Engineer: The target is a DUF1850 domain-containing protein: MNVCLLAGVLYTLSWTHSVEKVTWEEDWRVSKGRLVLVEARIQGSGAGMEPGEDAVLKNGFWRWRPKIPPLDRLILTQSYYATDYRLCWLGECHAMSDLAPDAPTVELTACP

The starting antibody Fv, numbered sequentially along each chain, is: VH: QVQLQQPGAELVKPGASVKLSCKASGYDYPNYYLHWVKQRPGHGLEWIGEIWSFSGKTNYNEKIQKKATLTADKSSSTAFMQLSSLTSEDSAVYYCARIYITIDVYVWGAGTTVTVSS VL: DILLTQSPAILSVSPGERVSFSCRASQSVRVDLHWYQQRTNGSPRLLIKYASISESGIPSRFSGSGSGTDFTLSINSVESEDIANYYCQQDYKPPLTFGSGTKLEIK

Modelled complex:
């Protein structure tokens, strides 16, 4: 199942890490037909939970700007590692199961 | 982009311990699981365990006599597996592998060949 | 533990032939089944993830199908570089397990 993301829109992808039950959030946008990670956030309590050297702890979340190349796609599967995927944009949040009913895997790409 | 660096070989005596390293380079994305996998000559692949990068929480294969202790050093992006009380059954190639969540990247090291001999 | 049974142990085919690898799980793993290639003296290389999704850079002649308990990896036109062992692997739940492998030989 494919879901496409529009240029000029900021998307927040969130999910629950199934082992530790912490919330993870990522802001994505489209640039030149590819997906760019803008900011990552992980729910955490402090020392020993730091995701990287530039991370700051604010409002119960570690926040940083990951340095990864633009990607052609994201593959989202509810799995042993991650559950409860949600995609939010323009002030509204949607469960991934509502966006792609009956799909075991969802592929996110830039809209043509 | 992401590469996992493992030493090529370790020669050890029976009864000793060895500490294998797995150093990552490339992405600064911390949402991954690091796995260790054993492959003896003429045998398939056997999962030893995993460590979640963010919390340091480990999960081990309970079907295998516990030989391994997994640790990670976030500041150096290096994971370690210590194998203890080595016997000839522990002679194998040991791989580390990272599975990154959402960005969907799978990376394997080249493996470390451990030889246990007197 | 989820047992993955691969059959046959050895496939011997001529260049250009279509070949299929079978992996059967002892219980449902949904689509959390992945296929690896391992050449002699090489590390495992991911080919297909989540039963049917090709990893980036994998030749289009490789494809995967199945869900639940029965899974297939296919090569629609075998090339000499495809000589390797092929493993299925599940991460539906721990312990993570691998199949025993199928060796592909080219006549």
């Amino acid at each position: 199942m494919n879901v496409c993301l529009l240029a000029g829109v900021l998307y927040t992808l969130s999910w629950t890490h199934s082992v530790e039950k912490v919330t993870w959030e990522e802001d994505w946008r489209v640039s030149k037909g590819r997906l760019v990670l803008v900011e990552a956030r992980i729910q955490g309590s402090g020392a020993g939970m730091e995701p990287g050297e530039d991370a700051v702890l604010k409002n119960g979340f570690w926040r940083w700007r990951p340095k990864i190349p633009p990607l052609d796609r994201l593959i989202l599967t509810q799995s042993y590692y991650a559950t409860d995927y949600r995609l939010c944009w323009l002030g509204e949040c949607h469960a991934m199961s509502d966006l792609a009913p009956d799909a075991p895997t969802v592929e996110l790409t830039a809209c043509p | 982009q992401v590469q996992l660096q493992q030493p090529g070989a370790e020669l050890v005596k029976p009864g000793a311990s060895v500490k294998l390293s797995c150093k990552a380079s490339g992405y600064d994305y911390p949402n991954y699981y690091l796995h260790w996998v054993k492959q003896r000559p003429g045998h398939g692949l056997e999962w030893i365990g995993e460590i979640w990068s963010f919390s340091g929480k480990t999960n081990y294969n309970e079907k295998i006599q516990k030989k391994a202790t997994l640790t990670a050093d976030k500041s150096s992006s290096t994971a370690f597996m210590q194998l203890s009380s080595l016997t000839s059954e522990d002679s194998a190639v040991y791989y580390c592998a990272r599975i990154y969540i959402t960005i969907d990247v799978y990376v394997w090291g080249a493996g470390t060949t451990v030889t246990v001999s007197s | 533990d989820i047992l993955l049974t691969q059959s046959p142990a050895i496939l011997s085919v001529s260049p250009g032939e279509r070949v299929s690898f079978s992996c059967r799980a002892s219980q449902s793993v949904r689509v959390d089944l992945h296929w690896y290639q391992q050449r002699t003296n090489g590390s495992p290389r991911l080919l297909i993830k989540y039963a049917s999704i090709s990893e980036s850079g994998i030749p289009s002649r490789f494809s995967g199908s199945g869900s639940g308990t029965d899974f297939t990896l296919s090569i629609n036109s075998v090339e000499s570089e495809d000589i390797a062992n092929y493993y299925c692997q599940q991460d539906y739940k721990p312990p993570l397990t691998f199949g025993s492998g199928t060796k592909l030989e080219i006549k």

Analyst: All structures and binding effects here are predicted by computation rather than measured.

Engineer: Will heavy F54L+K57R let the binder engage the target more strongly?

Analyst: Yes, more strongly, by prediction, so this variant becomes the incumbent. In CDR-H2, Leu54 trades target Ile42 and Met49 for Trp24, keeping Pro51. Heavy Arg57 adds a salt bridge to target Glu20 and a hydrogen bond to Val19's backbone. Either edit could be responsible.

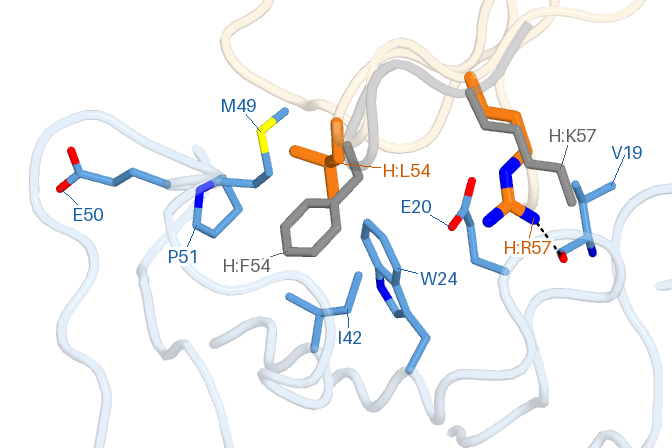
Heavy F54L+K57R with target Val19, Glu20, Trp24 and Pro51, old side chains in gray, new in orange and target in blue. Throughout, dashed lines are the polar contacts of just the one model drawn; the text counts only contacts that most of the models share.

Engineer: Choose one label for heavy Y33G+D104S: beneficial, detrimental, or neutral.

Analyst: Detrimental, as modelled. Glycine removes heavy Tyr33's hydrogen bond to target His17 and its packing against His17 and Tyr81. Heavy Ser104 bonds to target Ile75's backbone but forfeits a salt bridge to Arg73. Both losses may matter.

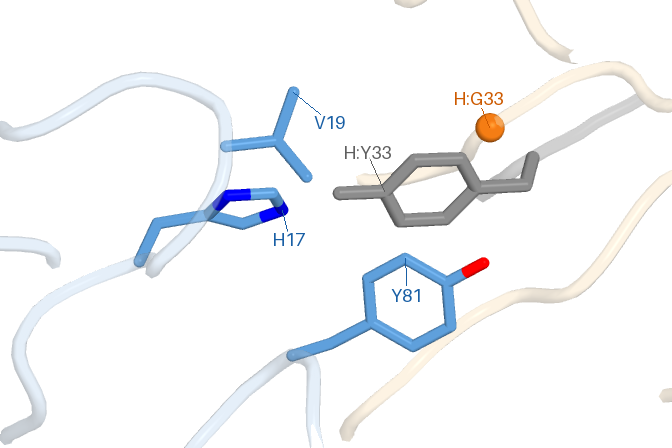
Heavy Y33G with target His17, Val19 and Tyr81.

Engineer: If the incumbent acquires heavy D28N + light S54N, which way does binding move?

Analyst: Probably nowhere; the prediction is flat, so the incumbent stays. Heavy Asn28 loses a backbone hydrogen bond with target Lys67. Light Asn54 keeps the bond to target Arg73, which uses the binder's backbone and so may depend little on its side chain.

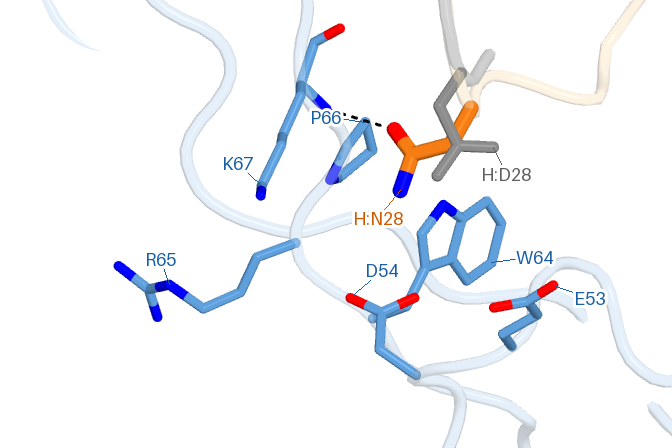
Heavy D28N with target Asp54, Trp64, Pro66 and Lys67.

Engineer: What is the net effect of heavy W52R + light V31I?

Analyst: A predicted net loss in binding. Heavy Trp52 lies against target His17, Glu20 and Trp24, whereas arginine reaches only Val19. Light Ile31 meets target Pro104 as valine does, so the heavy edit is the likelier cause.

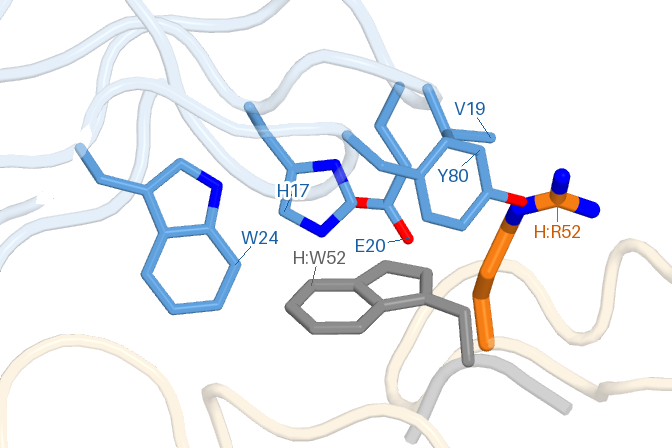
Heavy W52R with target His17, Val19, Glu20 and Trp24.

Engineer: Will heavy R57K+I101A strengthen engagement?

Analyst: No, it is expected to weaken. Heavy Lys57 keeps the salt bridge to target Glu20 but loses the bond to Val19's backbone. In CDR-H3, Ala101 appears too short to replace isoleucine against target Tyr81. Their effects cannot be separated.

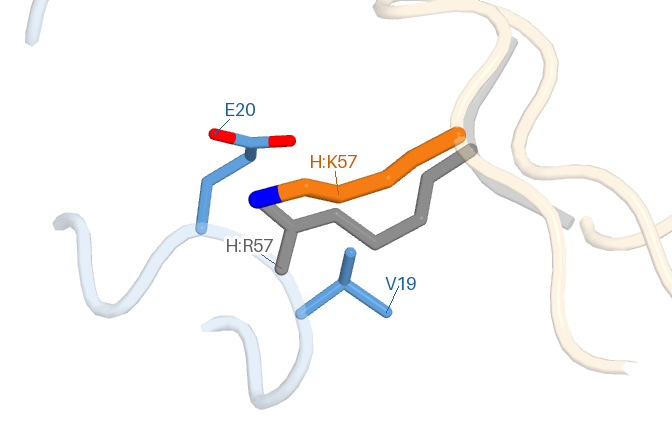
Heavy R57K with target Val19 and Glu20.

Engineer: Is heavy W52G+I103S beneficial, detrimental, or neutral?

Analyst: Neutral in the prediction, and not kept. Heavy Gly52 gives up packing against target His17, Glu20 and Trp24, and heavy Ser103 largely vacates target Trp28 and Leu71. New contacts from heavy Asn31 to target Trp15 and Glu26 may compensate, but the tolerance remains poorly explained.

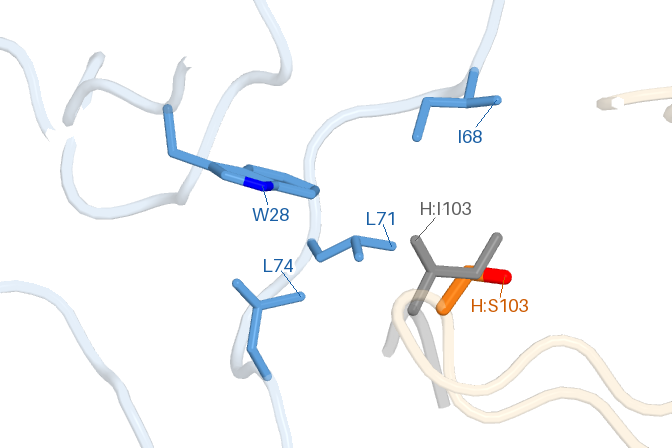
Heavy I103S with target Trp28, Ile68, Leu71 and Leu74.

Engineer: Suppose the incumbent acquires heavy Y33H+S55D. Where does binding go?

Analyst: Sharply downward, the predictions say. Heavy His33 preserves tyrosine's contacts with target His17 and Tyr81. Heavy Asp55, however, replaces serine's hydrogen bond to target Glu20 with a negative charge beside that acid. Repulsion is plausible, though neither edit is tested alone.

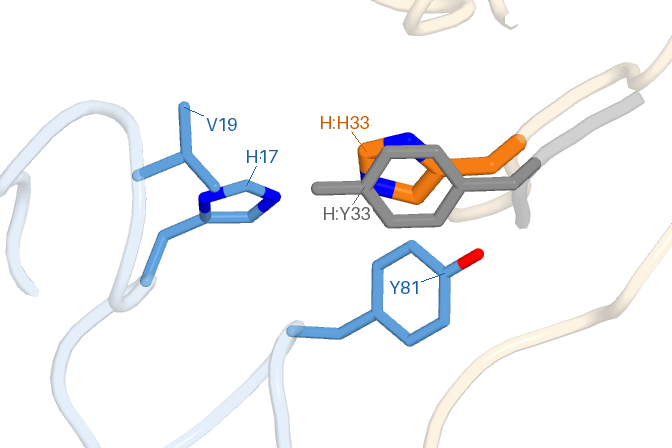
Heavy Y33H with target His17, Val19 and Tyr81.

Engineer: What is the net effect of light P94S?

Analyst: A computed net loss. Serine still touches target Tyr80, but heavy Glu50 and Arg57 lose their hydrogen bonds to target Tyr81 and Val19, respectively. Proline's rigidity may hold CDR-L3 in a shape that supports the surrounding interface.

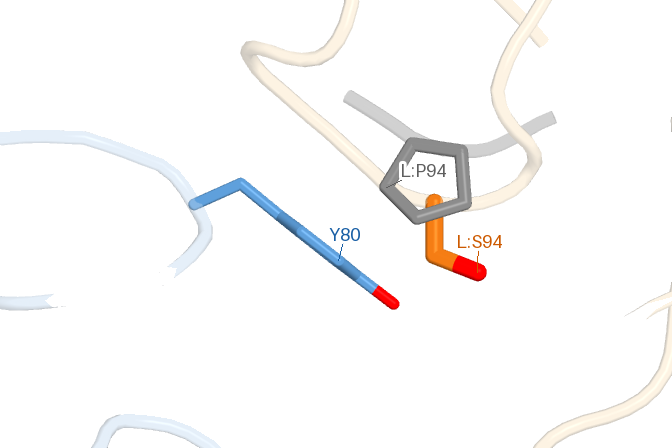
Light P94S with target Tyr80.

Engineer: Will heavy W52Y + light D32L make the binder engage more strongly?

Analyst: Yes, as modelled, and both edits are carried forward. Heavy Tyr52 keeps a ring against target His17 and Glu20, though not Trp24. In CDR-L1, Leu32 settles against target Thr77 and Ser79, which aspartate only grazes. Replacing a poorly engaged charge with packing may help, but the credit belongs to the pair.

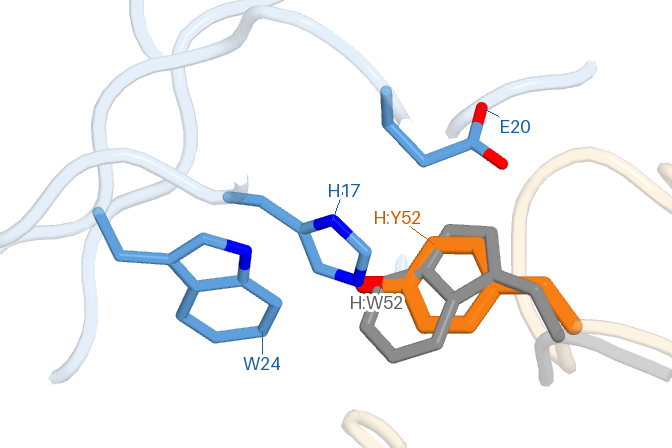
Heavy W52Y with target His17, Glu20 and Trp24.

Engineer: Which label fits heavy Y52R + light L32K: beneficial, detrimental, or neutral?

Analyst: Strongly detrimental, by prediction. Heavy Arg52 bonds to target His17 and forms a salt bridge with Glu20, but heavy Arg57 loses its own bridge, suggesting competition. Light Lys32 retains target Ser79 but not Thr77, and nearby light Arg30 loses its bond to target Gln78.

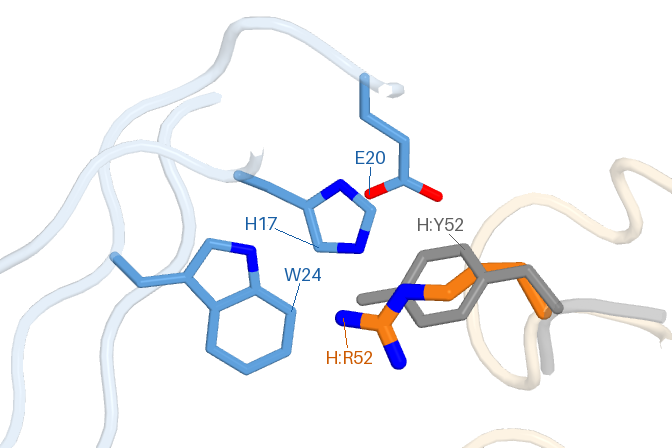
Heavy Y52R with target His17, Glu20 and Trp24.

Engineer: With heavy L54F + light Y50R, which direction does binding take?

Analyst: Steeply downward, as computed. Heavy Phe54 exchanges target Trp24 for Ile42. In CDR-L2, Arg50 gains a bond to target Ile75's backbone but lacks tyrosine's packing against Thr77. Contacts with target Trp28, Gln78 and Pro104 also disappear, suggesting a wider disturbance.

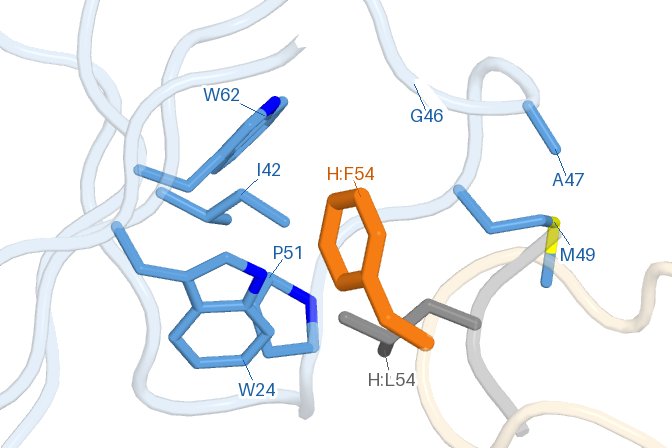
Heavy L54F with target Trp24, Ile42, Met49 and Pro51.

Engineer: What net effect does light Y92E have?

Analyst: A predicted net gain, making this the incumbent. Tyrosine and glutamate at this CDR-L3 position both merely brush target Tyr80, so the contacts do not explain the improvement.

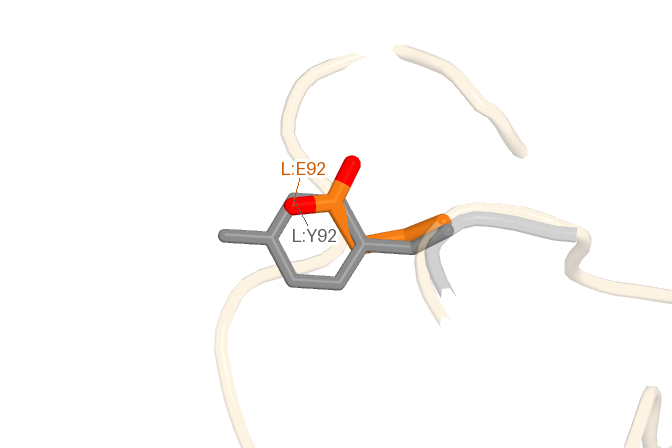
Light Y92E, with no target residue near enough to draw.

Engineer: Will heavy Y29F give stronger engagement?

Analyst: No, weaker engagement is predicted. The CDR-H1 ring still rests against target Leu37, Pro66 and Ile68, but without the hydroxyl it loses its hydrogen bond and packing with Glu26. That contact seems valuable, even though heavy Thr102 picks up a bond to the same acid.

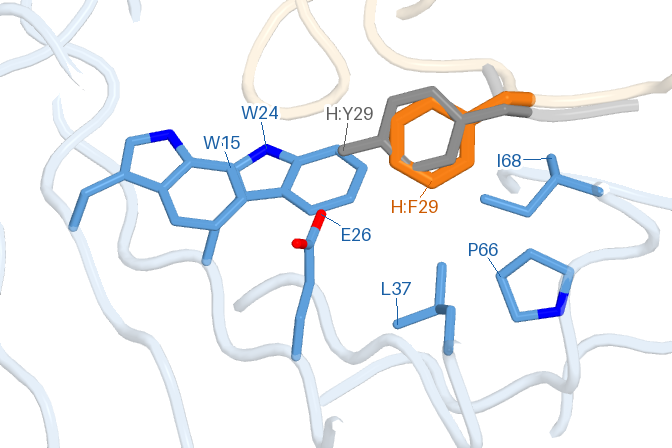
Heavy Y29F with target Glu26, Leu37, Pro66 and Ile68.

Engineer: Choose a label for light L96F: beneficial, detrimental, or neutral.

Analyst: Neutral, as modelled, so leucine stays. The larger ring reaches target Tyr80 and Tyr81, whereas leucine only skims Tyr81. Meanwhile, light Arg30 and Leu32 lose target Gln78 and Thr77, respectively, perhaps cancelling the gain.

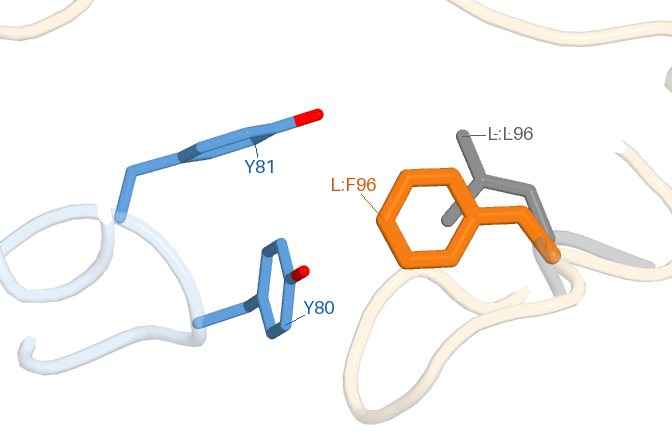
Light L96F with target Tyr80 and Tyr81.

Engineer: If the incumbent takes on light R30K, how does binding move?

Analyst: Downward, most likely, on these predictions. Light Arg30 donates a hydrogen bond to target Gln78's backbone, while lysine finds no lasting contact. Since the charge is unchanged, arginine's reach and bonding geometry probably matter.

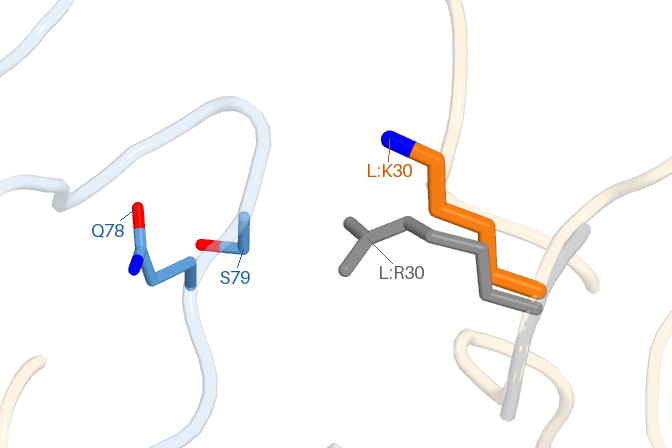
Light R30K with target Gln78 and Ser79.

Engineer: What is the net effect of heavy I99L+D104N?

Analyst: A net loss in computed binding. In CDR-H3, Leu99 gains packing against target Tyr81, and Asn104 turns a marginal contact with target Ile75 into a hydrogen bond to its backbone. These apparent gains leave the decline unexplained.

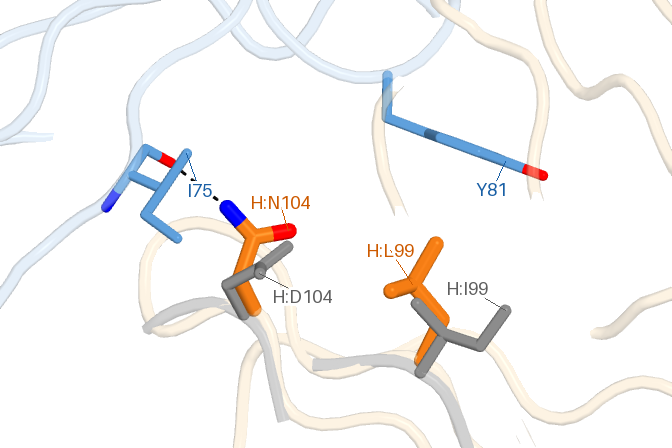
Heavy I99L+D104N with target Ile75 and Tyr81.

Engineer: Will heavy P30L + light K49W let the binder engage more strongly?

Analyst: No, less strongly, by prediction. In the light framework, Trp49 removes a positive charge near target Arg73 and leans against Ile75. Heavy Leu30 keeps target Pro51 but loses Trp64. Losing that contact and proline's rigidity may outweigh the charge relief, or tryptophan may carry its own cost.

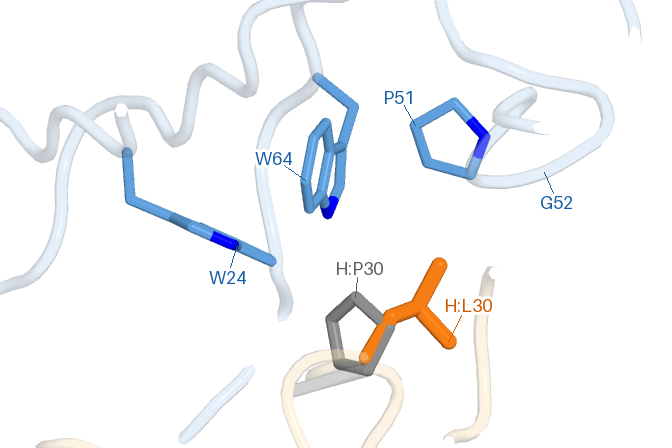
Heavy P30L with target Trp24, Pro51 and Trp64.

Engineer: Which design is best overall?

Analyst: The one carrying heavy W52Y+F54L+K57R and light D32L+Y92E, predicted to be far better than the start, with a confidently modelled interface: VH: QVQLQQPGAELVKPGASVKLSCKASGYDYPNYYLHWVKQRPGHGLEWIGEIYSLSGRTNYNEKIQKKATLTADKSSSTAFMQLSSLTSEDSAVYYCARIYITIDVYVWGAGTTVTVSS VL: DILLTQSPAILSVSPGERVSFSCRASQSVRVLLHWYQQRTNGSPRLLIKYASISESGIPSRFSGSGSGTDFTLSINSVESEDIANYYCQQDEKPPLTFGSGTKLEIK

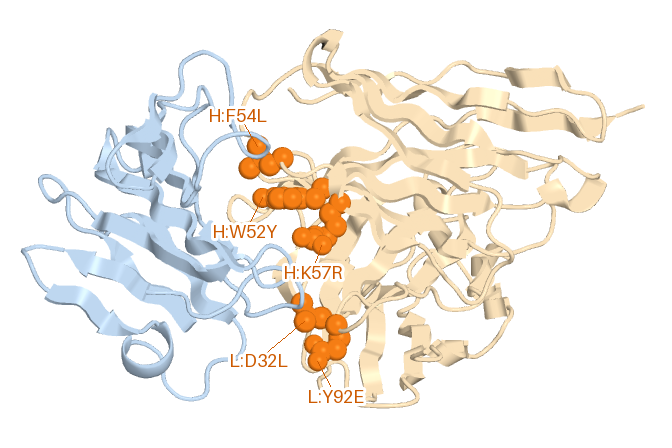
The final complex, with the target pale blue, the binder pale orange and side chains that differ from the start as orange spheres.

Engineer: What does this target want from a binder?

Analyst: The predictions favor close packing supported by well-placed polar groups. Single edits make the clearest case for heavy Tyr29's hydroxyl at target Glu26, light Arg30 at target Gln78's backbone, and rigid light Pro94 beside target Tyr80. They also favor light Glu92, for unclear reasons.

Paired edits give less certain support to heavy Ser55 and Arg57 as hydrogen-bond donor and positive partner for target Glu20, with heavy Tyr52 alongside, although a ring there is not always required. They also suggest keeping heavy Tyr33 and Ile101 against target Tyr81, nonpolar heavy Pro30 and Leu54 around target Pro51, and light Leu32 and Tyr50 against target Thr77.

The predictions disfavor variants with an acid at heavy 55, arginine at heavy 52, or a positive charge at light 32 or 50, though each comes with a second edit. Extra contacts alone do not ensure better predicted binding, so weigh each against what the rest of the interface loses.